The target is the Restriction system protein Mrr-like N-terminal domain-containing protein from Nocardioides.

Target sequence: MRTSAPASRPPSRVTDQAAFRPHIVRILKAEGSLETEDMLLELEMAMEDDLRERDRQPTPTGEVRWHQSARTARKEMIDAGLMAGGKPGVWELTDAGRATAY

Starting minibinder sequence: DMDFAALADDGDYERNFRLAYEYLKDRARREFGFEFSRKLIRVAENRYSELSRLLREYSGAEARRGIFTNRLGRLIQMHDYAVRKHLRRLQ

The two are predicted to dock like this:
């Protein structure tokens, strides 16, 4: 009797890139600036209890999905004037970013 | 000192990952006075679980070796950064 198409399961939850912003601000206030490798290590430790299974899965290119989410958060913060965008691979807040309360 | 490259040679990657972790933890304490935080321990445990899952997904020897060496490299990077940060804060 059951010939229906497979029921669509709700997608596994992915941490929205906006959840990274408070951590990025806090970490960079404490550290000044960080290269991407060190920033991702800081975020991993800060968010380990918040990241979900799908966040930890590789993308087709092999990069961990939450790494892409963190880079998206960086781009959004640069576009919003909260992070400096002039040094590739370096994460640094602007004065506006330092004024942000999280 | 542990020969991390040699850990990829015998194929017992889950055991070898644990051996590397314990060595790094002991070295951090002995040589740098750094006890792993609860957060760092949890991250390492989760990296072990990820390794175990990936090894069940891939059966080819070359793929499994690459998975192991990649994950071990990340564990070492995390340890080295945590130690550098600890030493920086003592200054």
């Amino acid at each position: 009797m059951r010939t229906s198409a497979p029921a669509s399961r709700p997608p596994s939850r992915v941490t929205d890139q906006a959840a990274f912003r408070p951590h990025i601000v806090r970490i960079l206030k404490a550290e000044g600036s960080l290269e991407t490798e060190d920033m991702l290590l800081e975020l991993e430790m800060a968010m380990e209890d918040d990241l979900r299974e799908r966040d930890r899965q590789p993308t087709p290119t092999g990069e961990v999905r939450w790494h892409q989410s963190a880079r998206t958060a960086r781009k959004e913060m640069i576009d919003a004037g909260l992070m400096a965008g002039g040094k590739p691979g370096v994460w640094e807040l602007t004065d506006a970013g330092r004024a942000t309360a999280y | 000192d542990m020969d991390f490259a040699a850990l990829a040679d015998d194929g017992d990657y889950e055991r070898n990952f644990r051996l590397a972790y314990e060595y790094l933890k002991d070295r951090a304490r002995r040589e740098f006075g750094f006890e792993f935080s609860r957060k760092l321990i949890r991250v390492a445990e989760n990296r072990y679980s990820e390794l175990s899952r990936l090894l069940r997904e891939y059966s080819g020897a070359e793929a499994r070796r690459g998975i192991f060496t990649n994950r071990l490299g990340r564990l070492i990077q995390m340890h080295d950064y945590a130690v550098r940060k600890h030493l920086r804060r003592l200054q």

All structures and effects are computed rather than measured, each effect coming from a comparison of predicted interfaces.

## Design 1

The changes L40A/V43I/Y81T in the starting binder are predicted to be strongly deleterious. Originally, Tyr81 in binder helix 4 lies against the target's Asp38, Leu41, Glu42 and Met45 and hydrogen-bonds to Glu42. In helix 3, Val43 touches target Glu44, Met45 and Glu48, while Leu40 has no consistent partner. The variant cannot be placed reliably on the target. Threonine is probably too short to replace the aromatic ring, although the other changes may contribute.

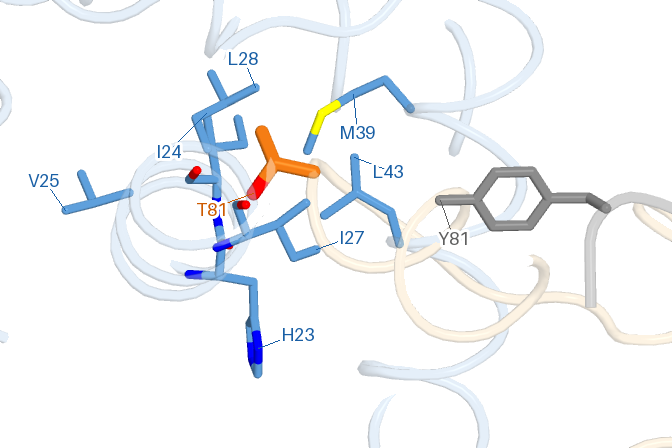
Y81T laid onto the earlier pose, with the old side chain gray, the new one orange and target residues, including Ile24, Leu28 and Met39, blue. Only one of the repeated predictions is pictured each time, with dashes for its possible hydrogen bonds; the description keeps to bonds found in a majority of the models.

## Design 2

R47H/M78Q is heavily disfavored by the calculation, so the starting binder remains the current lead. Its Arg47, in helix 3, forms salt bridges with target Glu44 and Glu48 despite the nearby positive charge of target Arg56. Its Met78, in helix 4, rests on target Leu41 and Glu44. No dependable binding mode emerges for the variant. Polar glutamine may suit the leucine poorly, but its effect cannot be separated from that of histidine.

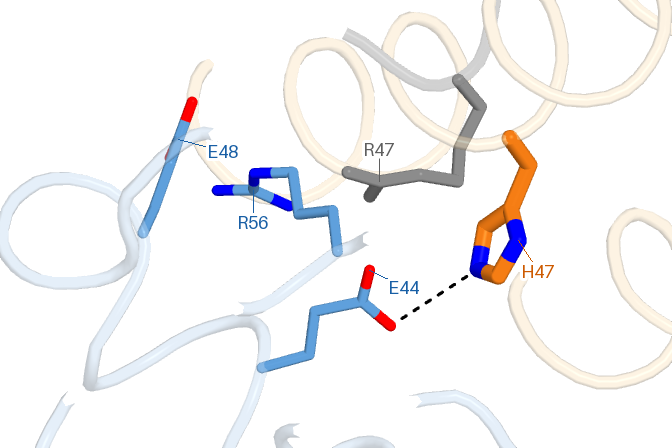
R47H with target Glu44, Glu48 and Arg56.

## Design 3

For R42I/Y81L, the predicted effect is strongly negative. Arg42 in binder helix 3 normally touches target Glu48 and pairs with Asp49. Isoleucine removes that charge, while leucine at position 81 lacks the hydroxyl that bonds to target Glu42. The variant's placement is uncertain, suggesting that hydrophobic character alone does not satisfy these acidic surroundings.

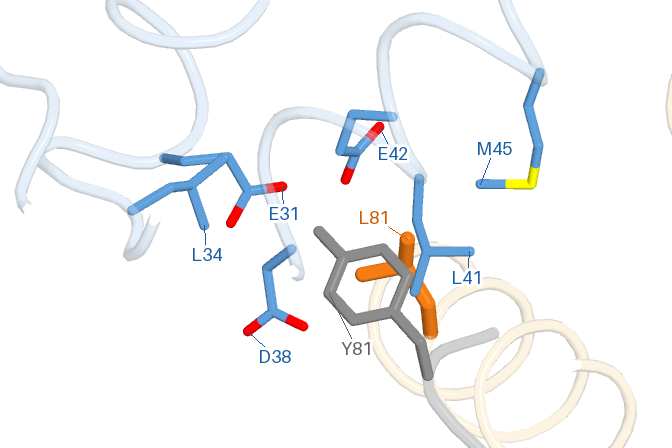
Y81L with target Asp38, Leu41, Glu42 and Met45.

## Design 4

K39L/R47K/Y81A is computed to be highly unfavorable, and no convincing complex results. Leucine cannot reproduce the salt bridge from Lys39, in binder helix 3, to target Asp49, whereas lysine at position 47 preserves the charge. Alanine removes the whole ring of binder Tyr81, a plausible cause of the decline, though not an isolated one.

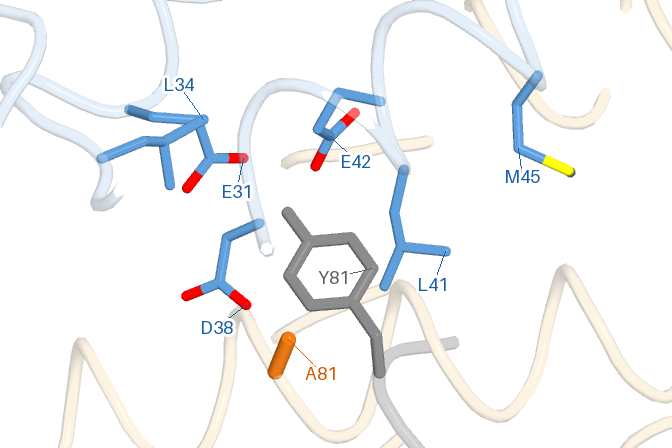
Y81A with target Asp38, Leu41, Glu42 and Met45.

## Design 5

The calculation strongly disfavors K39A/Y81R. Alanine removes most of a side chain that touches target Met45 and pairs with Asp49. Arginine at binder position 81 could in principle pair with target Asp38 or Glu42, yet the variant finds no well-defined position. Complementary charge apparently does not compensate for losing both the lysine and the tyrosine.

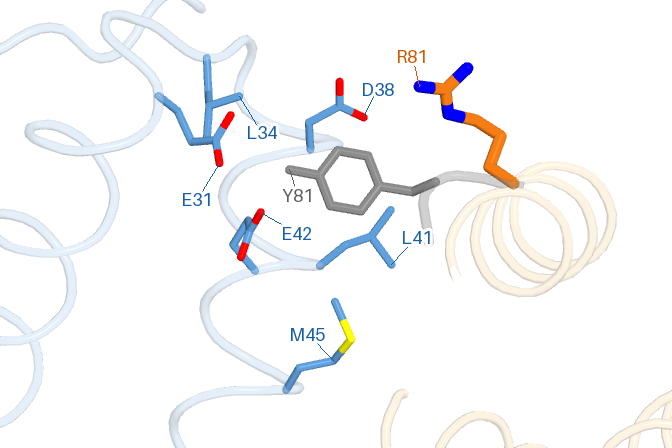
Y81R laid onto the earlier pose, with target Asp38, Leu41 and Glu42.

## Design 6

R18I/Q77H is predicted to be strongly beneficial and becomes the current lead. Gln77 in binder helix 4 offers only a hydrogen bond to target Glu37. His77 instead lies against Glu37 and Leu41 and hydrogen-bonds to Asp38, its ring supplying both a flat surface and polar nitrogens. The binder also shifts: Arg42 gains a salt bridge to target Glu48, Val43 and Asn46 lose interactions with that residue, and Met78 leaves target Glu44.

Histidine offers the more visible explanation, since position 18 in binder helix 2 has no consistent target contact before or after. An indirect contribution from Ile18 remains possible, and both changes are carried forward.

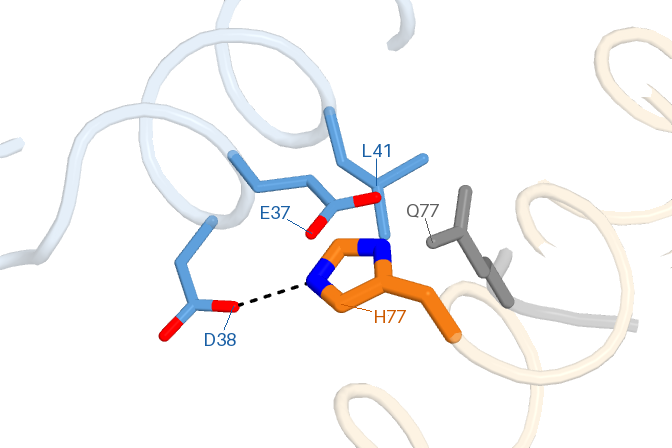
Q77H with target Glu37, Asp38 and Leu41.

## Design 7

L54F/N70Y is predicted to be neutral and is not retained. Neither original residue consistently touches the target. Phe54 in binder helix 3 reaches Pro58 in a target loop, while Tyr70 in helix 4 finds no lasting partner. Aromatic rings often pair well with proline, but this added contact brings no net computed gain.

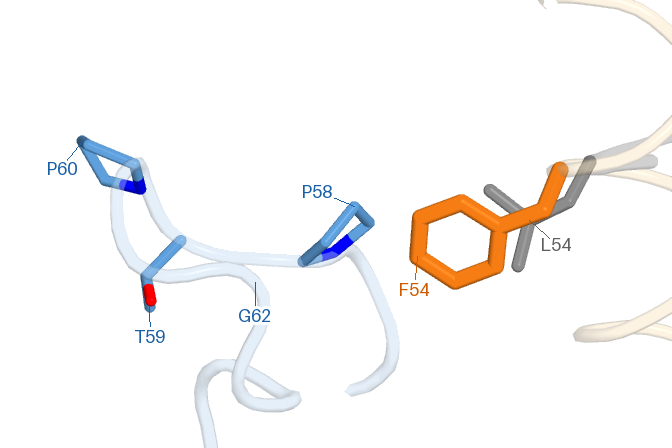
L54F with target Pro58, Thr59, Pro60 and Gly62.

## Design 8

The predicted effect of E50R/R53K, both in binder helix 3, is negative. Glu50 only grazes target Arg56; Arg50 forms a salt bridge with target Glu44 but brings its positive charge near Arg56. Lys53 preserves the pairing with target Glu53, while binder Arg42 loses its hold on target Glu48. Repulsion and lost contacts may together outweigh the new salt bridge.

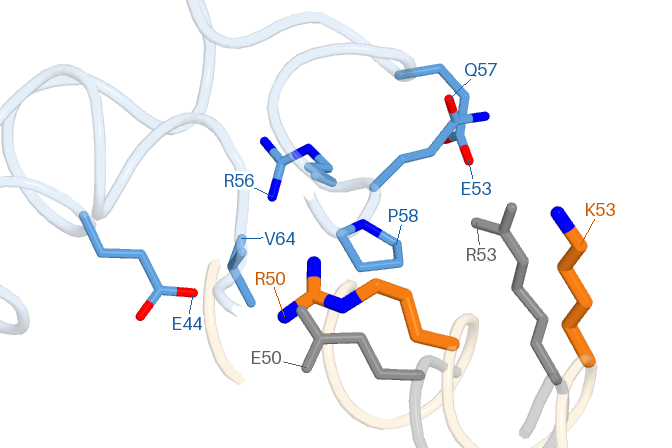
E50R/R53K with target Glu44, Glu53 and Arg56.

## Design 9

E50M/K85H is computed to be very unfavorable. In the current lead, Lys85 of helix 4 bridges to target Glu31 and Glu42. Histidine is shorter and mostly uncharged, so it probably serves these carboxylates poorly. Methionine also removes the binder's negative charge near target Arg56. Without a trustworthy model of the complex, neither loss can be singled out.

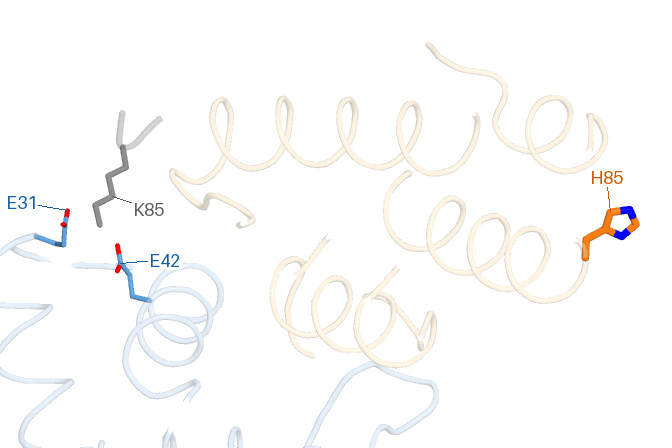
K85H laid onto the earlier pose, with target Glu31 and Glu42.

## Design 10

R42D/R53N/N70E is predicted to be severely deleterious. It removes the binder arginines that pair with target Glu48 and Glu53 and adds carboxylates at position 42 and the previously unengaged position 70. The binding mode becomes uncertain. A likely reason is that so large a move toward negative charge is ill suited to an acidic target surface.

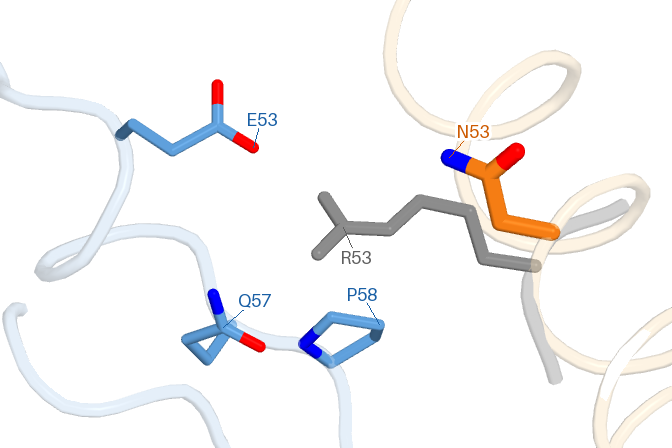
R53N laid onto the earlier pose, with target Glu53, Gln57 and Pro58.

## Design 11

The calculation neither favors nor disfavors R71E/R84L in helix 4, and the current lead stands. Binder position 71 has no regular partner in either form. Leu84 gives up the salt bridge to target Asp38, but binder Arg74 gains one with target Glu44, and binder Glu50 settles against target Arg56. These gains may offset the loss.

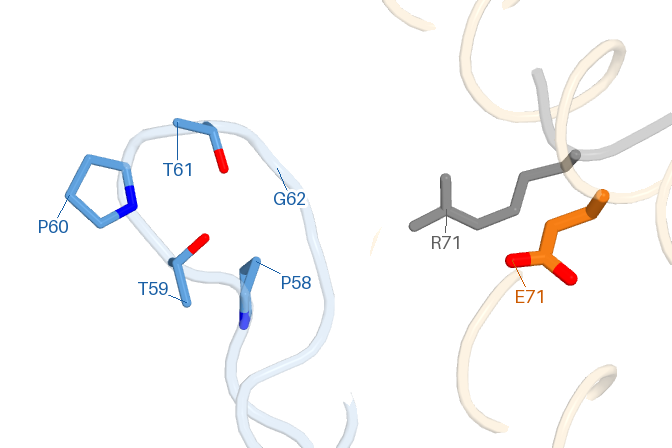
R71E with target residues Pro58 through Gly62.

## Design 12

V43K/R88Y has a large negative predicted effect and leaves the binder's orientation unresolved. In the current lead, Val43 sits against target Glu44 and Met45, and Arg88 of helix 4 pairs with target Glu31. Lysine may be costly to accommodate beside the methionine, and tyrosine cannot form the salt bridge. Either change, or both, could be responsible.

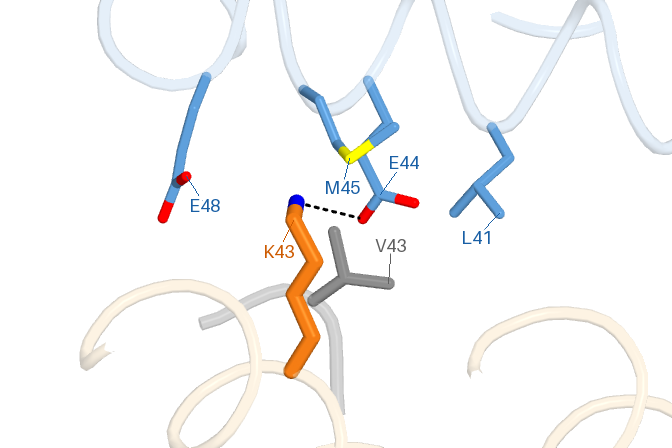
V43K with target Leu41, Glu44, Met45 and Glu48.

## Design 13

R47L/R53S/R71Y is computed to be neutral and is set aside. Binder positions 47 and 53 lose their salt bridges to target Glu44 and Glu53. In exchange, Tyr71 meets target Gly62, Val43 reaches target Leu41, and Asn46 hydrogen-bonds to target Glu44. The lost bridges thus appear replaceable, at least when other contacts form.

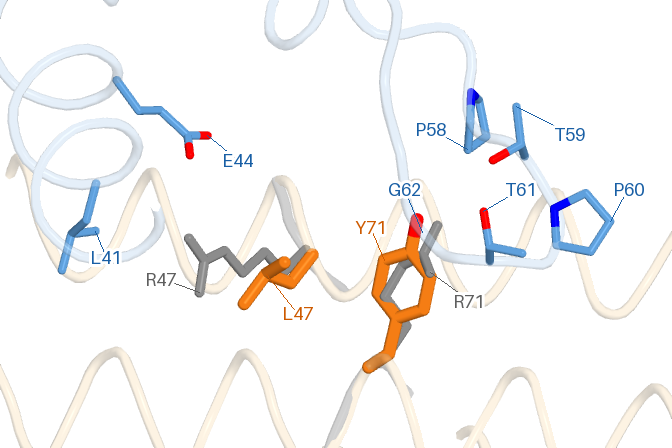
R71Y and R47L with target Leu41, Glu44 and Pro58 through Gly62.

## Design 14

L54F/M78Y/Y81N is strongly disfavored by the calculation, which yields no reliable arrangement of the chains. In the current lead, Met78 and Tyr81 both cover target Leu41, and Tyr81 also touches target Leu34, Asp38 and Glu42. Because L54F is tolerated in design 7, suspicion falls on helix 4: tyrosine may crowd position 78, and asparagine may leave position 81 underfilled.

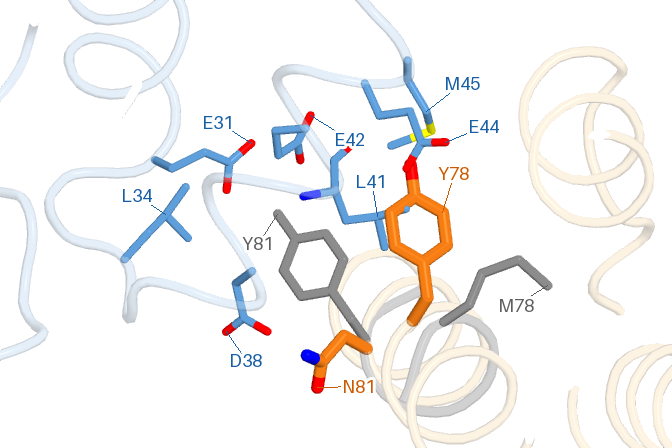
Y81N and M78Y laid onto the earlier pose, with target Leu34, Asp38, Leu41 and Glu42.

## Design 15

For V43H/R84K, the predicted effect is negligible, and neither change is kept. His43 retains valine's contacts with target Glu44 and Met45 and adds Leu41, while Lys84 maintains the bridge to target Asp38. Binder Asn46 and Arg47 engage target Glu48 as Arg42 loses its bridge there, and binder Met78 leaves Leu41. Position 43 evidently has room for a larger, mostly uncharged residue, with contacts redistributed around it.

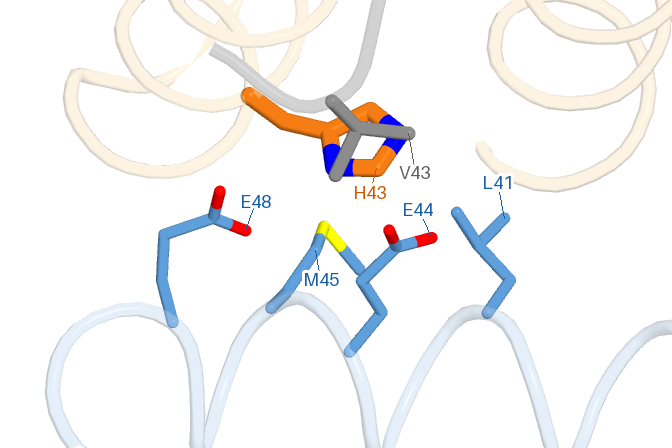
V43H with target Leu41, Glu44, Met45 and Glu48.

## Design 16

R53K/L54I is predicted to be neutral, leaving the current lead in place. Lys53 keeps the salt bridge to target Glu53, and Ile54 gains contact with target Pro58, Thr59 and Pro60. As in design 7, reaching this loop from binder position 54 brings no evident advantage. The tolerance of R53K also points to E50R as the likelier liability in design 8.

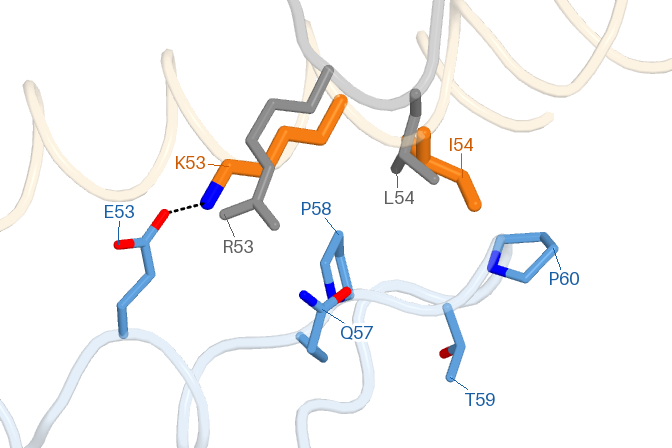
L54I and R53K with target Glu53 and Gln57 through Pro60.

## Design 17

R27K/R47K/R74Q is computed to be favorable, and all three changes pass into the current lead. Lys27 in binder helix 2, like the arginine before it, has no consistent target contact, and Lys47 preserves the bridge to target Glu44. Position 74 in helix 4 trades glancing contact with target Glu37 and His67 for an equally faint one with Gly62.

The clearest gain is elsewhere, where binder Arg71 now hydrogen-bonds to the backbone of target Pro60. The changes may help the binder settle against this loop, but their own contacts do not explain the benefit.

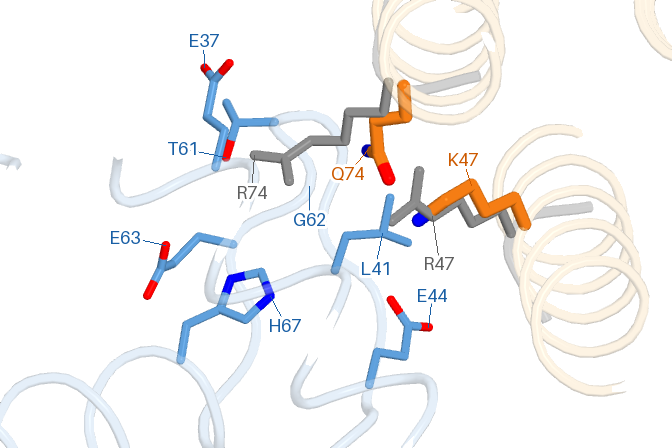
R47K and R74Q with target Glu37, Glu44, Gly62 and His67.

## Design 18

E50I/R71K/R89H is predicted to be highly deleterious. In the current lead, Glu50 rests on target Pro58, and Arg71 hydrogen-bonds to the backbone of target Thr59 and Pro60. Neither replacement keeps these contacts, and binder Arg53 and Leu54 also lose contacts with the loop. In helix 4, His89 merely brushes target Glu31, where arginine forms a salt bridge.

Lysine preserves charge but lacks arginine's broad array of hydrogen-bond donors, which may matter now that position 71 engages the loop. The accompanying changes prevent a firm attribution.

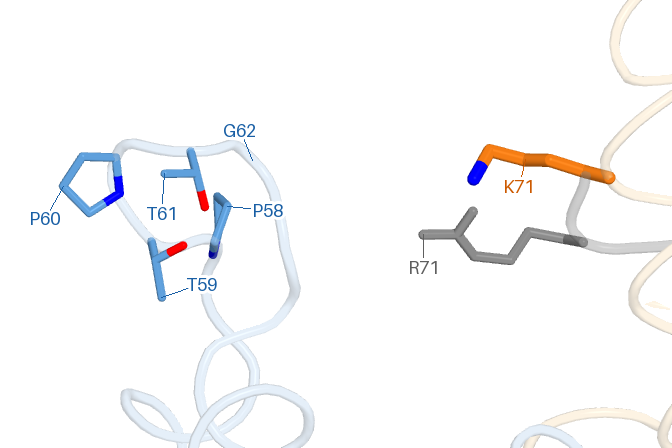
R71K with target residues Pro58 through Gly62.

## Design 19

The predicted effect of R71Y/Y81K is strongly negative. Lys81 still touches target Asp38, Leu41 and Glu42 and forms a salt bridge with Glu42, but it no longer reaches Leu34. Tyr71 exchanges the backbone hydrogen bonds for contact with target Gly62.

Elsewhere, binder Arg84 and Arg89 lose their salt bridges, Arg53 leaves target Pro58, and Glu50 approaches the like charge of target Glu44. A new hydrogen bond from Lys39 to the backbone of target Met45 apparently cannot compensate. R71Y is tolerated in design 13, but Arg71 has no loop bonds to lose there, so either change may be costly here.

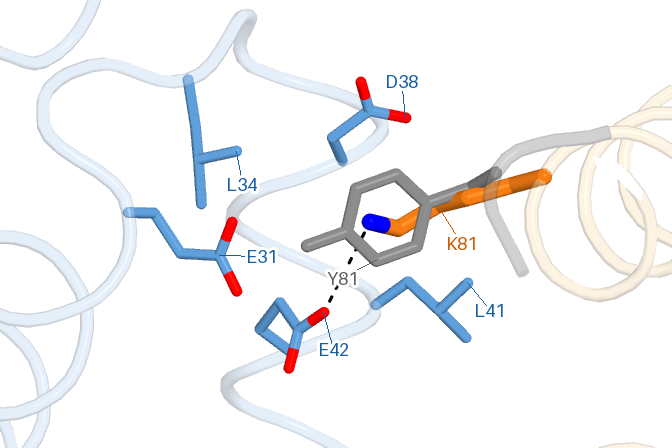
Y81K with target Glu31, Leu34, Asp38, Leu41 and Glu42.

## The resulting binder

The best design overall is design 17, which carries R18I/R27K/R47K/R74Q/Q77H. It is strongly favored over the starting binder by the calculation, and its interface is predicted with confidence.

Final sequence: DMDFAALADDGDYERNFILAYEYLKDKARREFGFEFSRKLIRVAENKYSELSRLLREYSGAEARRGIFTNRLGQLIHMHDYAVRKHLRRLQ

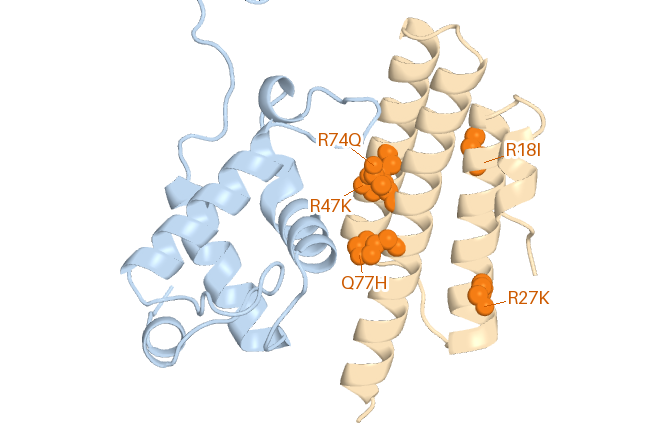
The final complex, with the target pale blue, the binder pale orange and side chains that differ from the start as orange spheres.

The predictions favor a binder that covers the target's helical patch at Leu41 and Met45 with uncharged side chains. Binder Leu40, Val43 and Met78 supply nonpolar surface, while His77 and Tyr81 combine ring packing with hydrogen bonds to target Asp38 and Glu42. Every design that replaces Tyr81, whether with a small, aliphatic, polar or basic residue, is strongly disfavored, although each also contains other changes.

Around this patch, the predictions favor positive charge. Binder Arg42 and Lys47 meet target Glu48 and Glu44, and binder Arg84, Lys85, Arg88 and Arg89 face target Glu31, Asp38 and Glu42. The bridges from positions 47 and 84 appear replaceable, whereas designs that remove the charge at 42, 85, 88 or 89 all fare poorly, again alongside other changes. At the target loop from Gln57 to Gly62, the preferred arrangement has binder Arg71 and Asn70 bonding to the backbone, supported by packing from Glu50, Arg53, Leu54, Tyr58 and Ile67.

The calculations argue against making the binder much more acidic, replacing its Lys39, Glu50, Met78 or Tyr81, or placing lysine at position 43. They also give little reason to add a contact for its own sake, since a new salt bridge or packing interaction can be cancelled by losses elsewhere in the interface.